Shaping a minibinder for a deazaflavin-dependent oxidoreductase

The target is a bacterial deazaflavin-dependent oxidoreductase of the nitroreductase family, or possibly one domain of it.

Target sequence: MPEGSPGDQFLYLTTTGRKTGRPREIEIWFVASGGRYYVLAEHFHAAQWVKNLVRNPRVRVRVGGRTFGASARPLDPARDADAWQTAQRLAREKYGWGDGLPVELILDEASSGGGP

The site runs from a turn at target R18 to T20, along a strand bearing R24 and E27, to a largely aromatic patch of F10, W29, Y95 and W97, with E42, H43 and Q48 nearby. The 93-residue binder meets it mainly through its second and third helices and the loop between them.

Starting binder: MPSEEELRRLAREFIRRVREFLFGKLPLNPFQKRMIRRYFRNLLEDFFEGEIDFDEFVQDVETYVLWVLEKNGKEELWDEFEEILEEFLAQVQ

Here is the predicted structure of the unmutated complex.
Amino acid sequence: MPEGSPGDQFLYLTTTGRKTGRPREIEIWFVASGGRYYVLAEHFHAAQWVKNLVRNPRVRVRVGGRTFGASARPLDPARDADAWQTAQRLAREKYGWGDGLPVELILDEASSGGGP
Amino acid sequence: MPSEEELRRLAREFIRRVREFLFGKLPLNPFQKRMIRRYFRNLLEDFFEGEIDFDEFVQDVETYVLWVLEKNGKEELWDEFEEILEEFLAQVQ
Repeated sequence: MPEGSPGDQFLYLTTTGRKTGRPREIEIWFVASGGRYYVLAEHFHAAQWVKNLVRNPRVRVRVGGRTFGASARPLDPARDADAWQTAQRLAREKYGWGDGLPVELILDEASSGGGP
Repeated sequence: MPSEEELRRLAREFIRRVREFLFGKLPLNPFQKRMIRRYFRNLLEDFFEGEIDFDEFVQDVETYVLWVLEKNGKEELWDEFEEILEEFLAQVQ
């Protein structure tokens, strides 16, 4: 079992399914840098969740026991070279793999569920 | 011809065999094993719920396995994976 709290090891990303329109939640590795979160797609653009967020970049993020609305943006290796290299390095250090496509998550203020 | 229920059973069995192959052949740490389990679980759910079709399901498995093998410098194990895949395809077709 991974050591520490779930917020230290995994993030839960919800995207909107392109075909069904339904929420699709995945558990995924993440790193944090510069006040932002990054998740990595091992398959780059072939990953279904990447295809979903390219179509609709509004996502939901659950991390550290808290839920946020967020904007998701795949990084460009030329334009975002520093953030790209940093995200990959941090993922290699944390999980042992880090070659995937970094996707930047910029969290909104804390997402309230709006209550019942 | 396999029914929808039988196809789902065969797909779960296929994924179990692929996962066992990867876990038995590669020096994966606990994070990597969990990621692989979750990836395949989500892939099966997408297939069963109609988010991807059969061809996309197979292609995604192939692409993911190749990537995992390449990460570990074990591309020569592709033939063993292909044997598992061909057995699945024979059962479905």

Every structure and binding outcome here is computed, not measured. Each variant applies swaps to the working design, the best binder so far.

The first variant is R34W+G50Q. Binder R34, in the second helix, lies against target F10 and forms a salt bridge with E27, while loop residue G50 grazes target K19. The predicted effect on affinity is beneficial, and this becomes the working design. W34 rests on target F10, E27 and W29, whereas Q50 only brushes K19 and T20. An aromatic ring plausibly suits this patch, although the two swaps share the credit.

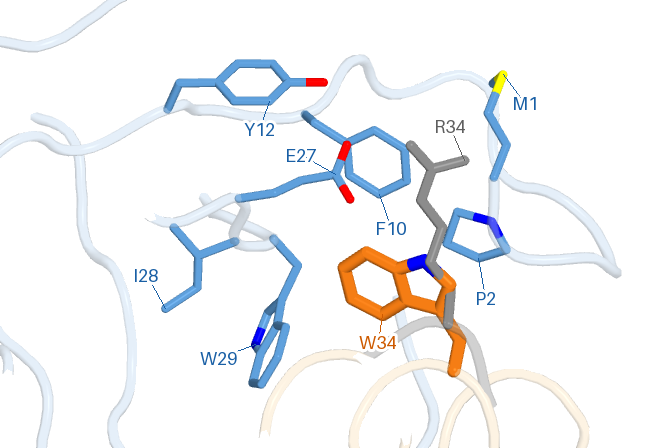
R34W near target F10, E27 and W29, with the old side chain gray, the new one orange and target residues blue. These views use one predicted model apiece and draw its polar contacts as dashes; some don't hold up in repeat predictions, and the text doesn't count them.

Next comes W34Y+D53E+W67R. Binder W34 covers target F10, E27 and W29, loop residue D53 skims K19, and W67 in the third helix leans on E42. The modelled effect on binding is severely detrimental, so the swaps are dropped. Y34 keeps target F10 and W29, E53 pairs with K19, and R67 hydrogen-bonds to H43. Binder R38 and Y64, however, lose their bonds to target E42, which may outweigh these additions.

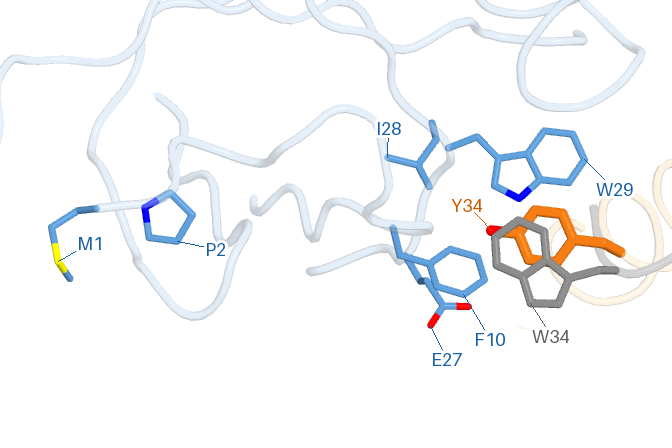
W34Y beside target F10, E27 and W29.

Y39F removes the hydroxyl from a second-helix ring that sits against target H43. Under this swap, predicted affinity moves downward, and Y39 stays. F39 still meets target H43, but a backbone hydrogen bond from binder E45 to target R24 disappears. The hydroxyl may help seat the helix, though the local contacts do not show how.

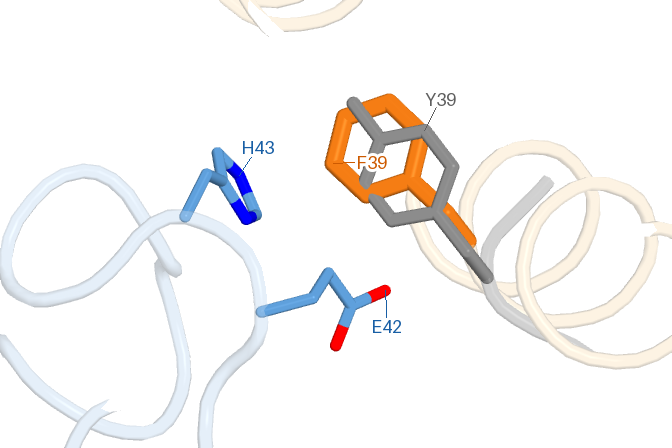
Y39F with target E42 and H43.

W67R on its own replaces the binder ring lying on target E42. Binding is predicted to be reduced, and the tryptophan is kept. R67 forms a salt bridge with target E42 and a hydrogen bond with H43, but binder R38 loses its own bridge to E42 and its contact with W29. The new charge pair apparently displaces an existing one while sacrificing a broad ring.

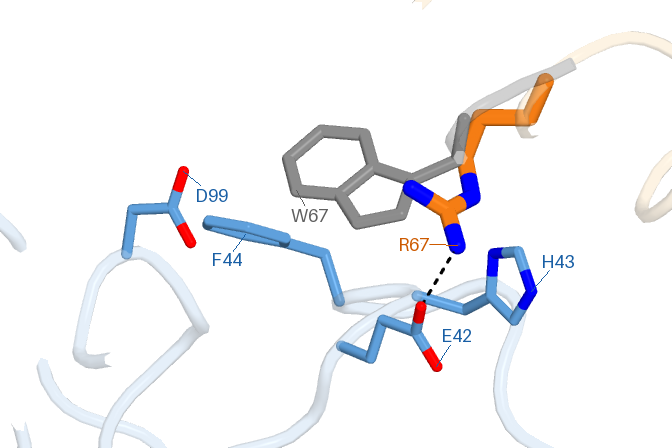
W67R next to target E42 and H43.

P30M+F31L+E51L alters two regions. At the start of the second helix, binder P30 makes no lasting contact and F31 nestles against target W29, Y95 and W97. Loop residue E51 hydrogen-bonds to the backbone of target R18, K19 and T20, and to the T20 side chain. Following these swaps, computed binding is sharply reduced, and they are discarded. No reliable bound arrangement emerges. Leucine cannot accept the hydrogen bonds that glutamate does, making E51L a suspect among the three.

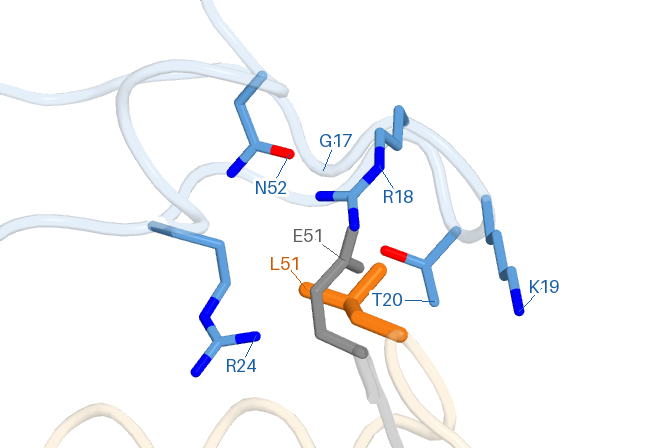
E51L at the target segment from G17 to T20.

In F31M+D46F, the binder exchanges the ring on target W29, Y95 and W97, along with a second-helix aspartate paired with target R24. This variant is expected to bind more weakly and is set aside. M31 touches target F10 instead of those three residues, and F46 lies against R24 and Q48 with no charge to offer. Either loss could account for the decline.

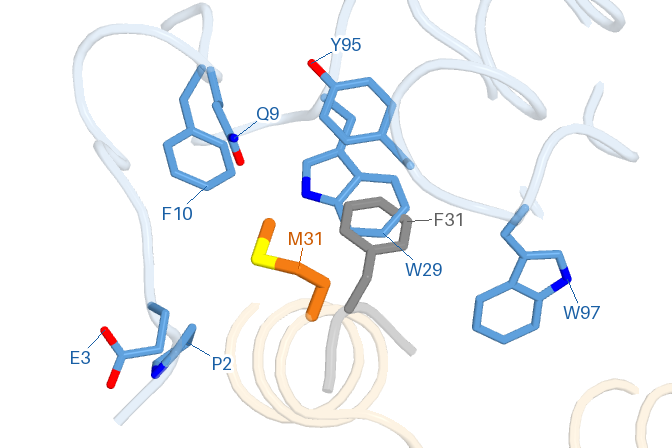
F31M among target F10, W29, Y95 and W97.

D46W+I52K+T63L changes the binder's partner for target R24, a loop isoleucine resting on Q48, and a third-helix threonine that just reaches A46. The predicted effect on affinity is strongly detrimental, and none is kept. The model cannot place this variant with confidence. Losing the salt bridge and bringing a lysine toward target K19 and R24 could both hurt, but their effects cannot be separated.

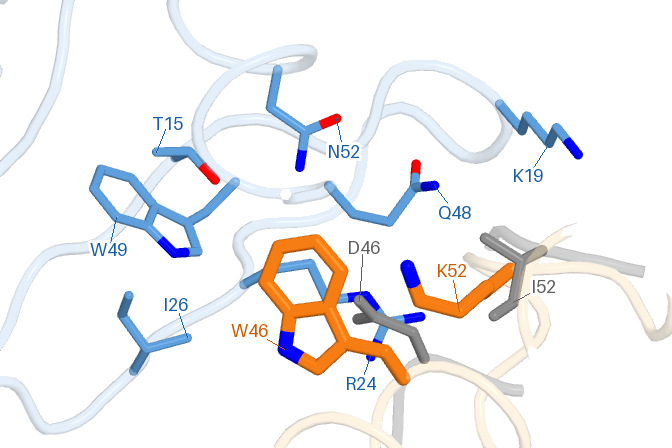
D46W and I52K near target K19, R24 and Q48.

The next variant is P30R+R41K+D46Q. Binder P30 has no regular partner, while R41 and D46 in the second helix form salt bridges with target E27 and R24, respectively. The computed effect on binding is very unfavorable, so the working design stands. Again there is no dependable complex to inspect. All three variants that remove the charge at binder position 46 fare worse, suggesting that it matters, though each carries other swaps.

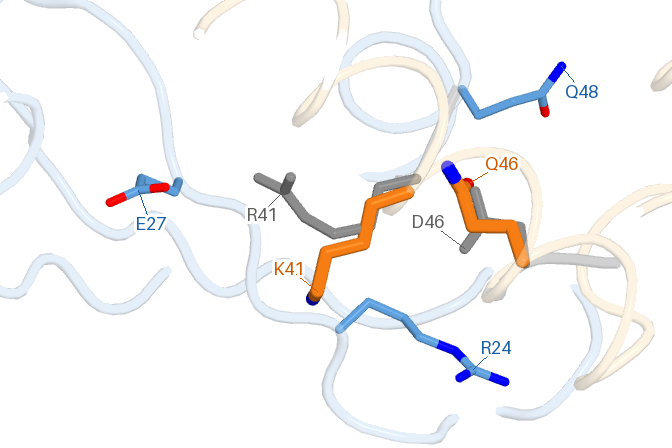
D46Q and R41K with target R24, E27 and Q48.

F31N+W34Y+M35L reworks one end of the second helix. Binder F31 contacts target W29, Y95 and W97, W34 contacts F10, E27 and W29, and M35 contacts W29, E42 and W97. Under these swaps, modelled affinity moves upward, and all three enter the working design. N31 stays against target W29 and adds a hydrogen bond to the Y95 backbone. Y34 holds F10 and W29, and L35 keeps the methionine's partners. The new bond may compensate for the lost ring, but no single swap can be credited. Y34 is evidently acceptable in this company, despite appearing in an earlier setback.

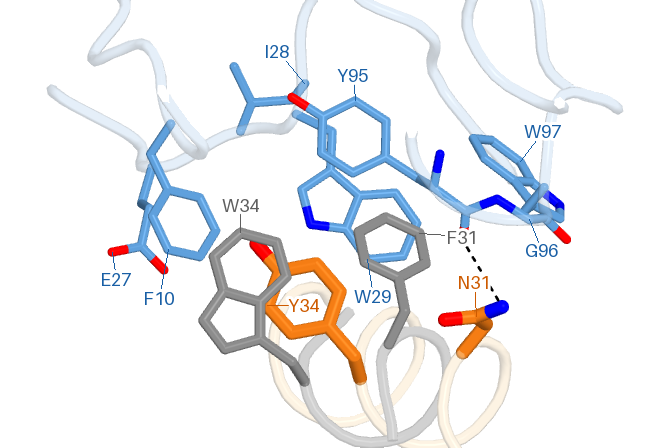
W34Y and F31N beside target F10, W29, Y95 and W97.

E51R+T63S replaces the binder glutamate bonded to target R18 through T20, and a threonine now lightly touching H43. Predicted binding is greatly reduced, and the pair is rejected. No convincing docked structure results. Arginine donates hydrogen bonds where glutamate accepts them, and it would bring positive charge into a region already holding target R18, K19 and R24.

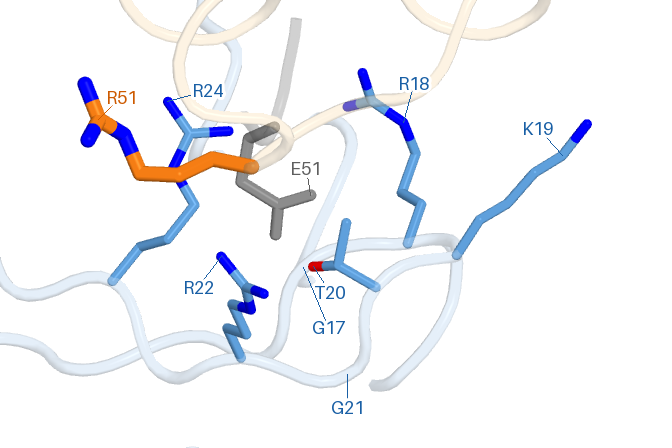
E51R near target R18, K19, T20 and R24.

Y34R+Q50G+W67H restores two starting residues and shrinks a ring. Binder Y34 lies on target F10 and W29, Q50 brushes K19 and T20, and W67 meets E42 and H43. Following these swaps, computed binding falls steeply, and the working design is unchanged. The variant's position on the target is uncertain. Giving up aromatic surface at two places is a reasonable, if unconfirmed, explanation.

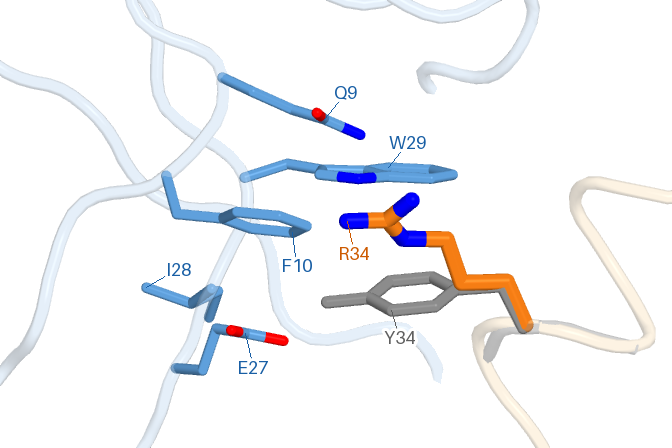
Y34R near target F10 and W29, with the variant overlaid on the earlier design's pose.

T63S alone trims a methyl group from the binder residue at the edge of target H43. The binder is predicted to bind more strongly, and S63 joins the working design. Serine touches that histidine just as lightly, so the contacts do not explain the gain. The result does point to E51R as the likely cause of the loss in E51R+T63S.

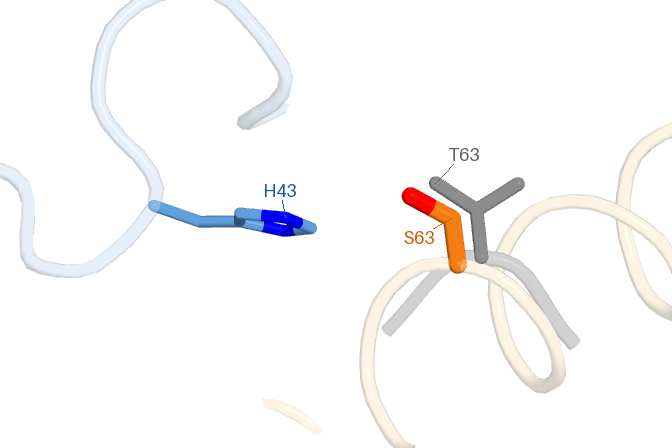
T63S beside target H43.

Y39F+E49A+Q50G removes three polar groups. Binder Y39 now both rests on and hydrogen-bonds to target H43, E49 at the end of the second helix lies along R24, and Q50 skims K19 and T20. The expected effect on affinity is detrimental, and the swaps are left behind. F39, A49 and G50 make only glancing contacts. The decline agrees with that of Y39F alone, although the other swaps may contribute.

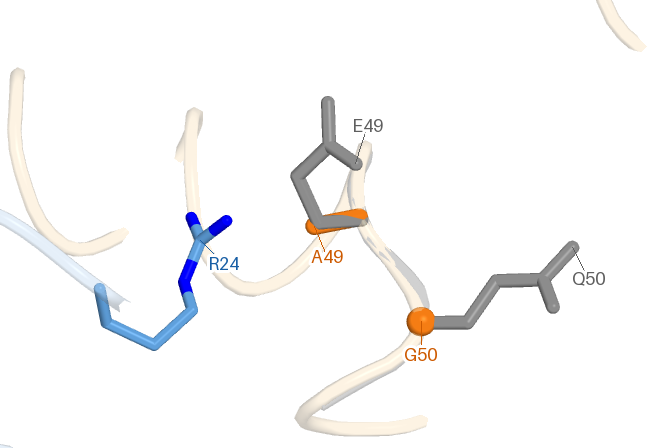
E49A and Q50G with target R24.

W67R is now applied to the updated working design, where the tryptophan lies against target H43. Its modelled effect on binding is strongly detrimental, and W67 remains. This time no trustworthy complex forms in the model. Two isolated tests thus favor tryptophan over arginine, probably because its broad ring fits this surface better than a flexible, charged chain.

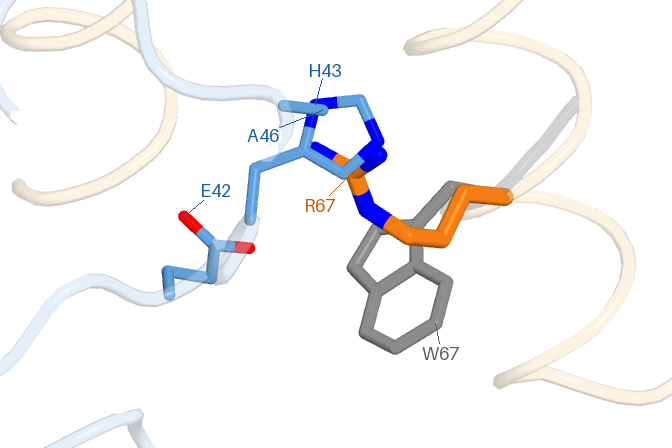
W67R near target E42, H43 and A46, with the variant overlaid on the earlier design's pose.

E49K+E51L replaces two binder glutamates, the first alongside target R24 and the second bonded to R18 through T20. Under these swaps, predicted affinity moves far downward, and both are rejected. The binding geometry is unresolved. Lysine could repel target R24, while leucine would forfeit the side-chain hydrogen bonds to the turn. Every variant lacking binder E51 has fared this badly, though none changes it alone.

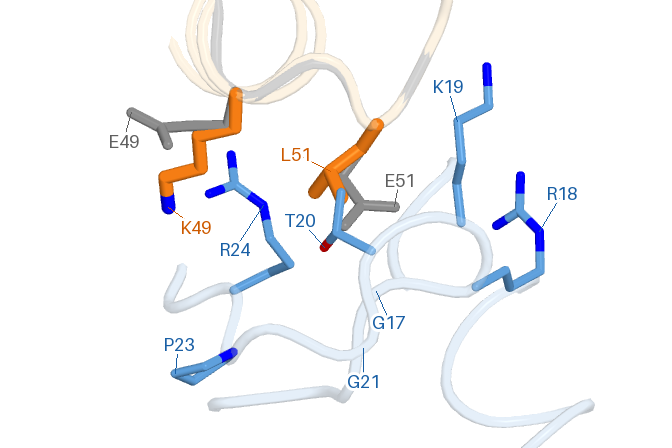
E51L and E49K near target R18, K19, T20 and R24, with the variant overlaid on the earlier design's pose.

Q32R+E49A changes a second-helix glutamine with no consistent target contact, and the glutamate along target R24. Computed binding is much reduced, so neither is adopted. R32 gains a salt bridge to target E42, but A49 scarcely reaches R24 and binder Y39 loses its hold on H43. As with W67R, an arginine reaching target E42 may disturb neighboring contacts. E49A appeared in a milder loss earlier, which hints that Q32R contributes.

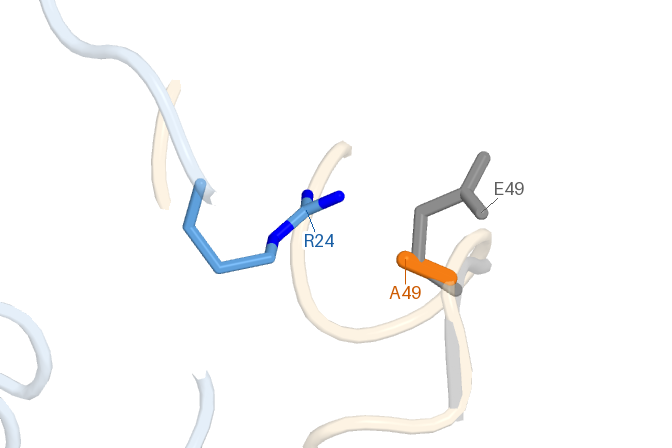
E49A beside target R24.

The best design overall carries F31N+W34Y+M35L and T63S on top of the first variant, and so differs from the start by F31N+R34Y+M35L+G50Q+T63S. It is predicted to bind far better than the starting binder, with a confidently modelled interface.

Final binder: MPSEEELRRLAREFIRRVREFLFGKLPLNPNQKYLIRRYFRNLLEDFFEQEIDFDEFVQDVESYVLWVLEKNGKEELWDEFEEILEEFLAQVQ

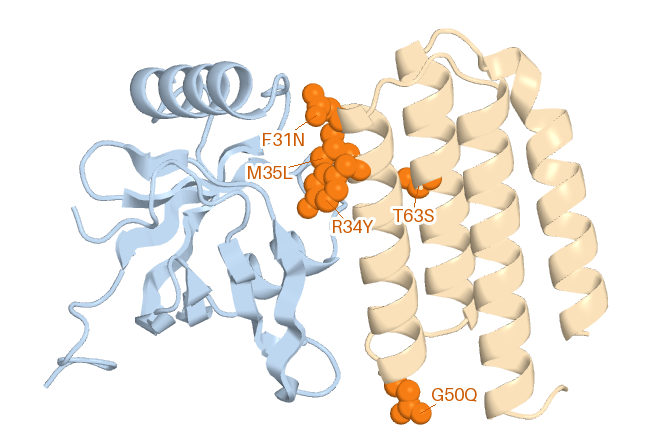
The whole final complex, with the target pale blue, the binder pale orange and side chains that differ from the start as orange spheres.

The predictions favor a binder that is acidic where it faces the target's basic turn and strand. Binder E51 bonds to target R18 through T20, D46 and E49 meet R24, and E56 pairs with K19. Nearby, binder R41 pairs with target E27, while I52 and D60 engage Q48. At the aromatic patch, the favored combination is a ring at binder position 34 over target F10 and W29, leucine at 35 against W29 and W97, and asparagine at 31 bonding to the Y95 backbone. Around target H43, the models prefer binder Y39 with its hydroxyl and W67 with its large ring, alongside Y64 and a small serine at 63.

The swaps to avoid, on these predictions, are Y39F and W67R and, judging from combined swaps, any that remove the acid at binder position 46, 49 or 51. An extra arginine directed at target E42 is also disfavored, since a new salt bridge can come at the expense of contacts already in place.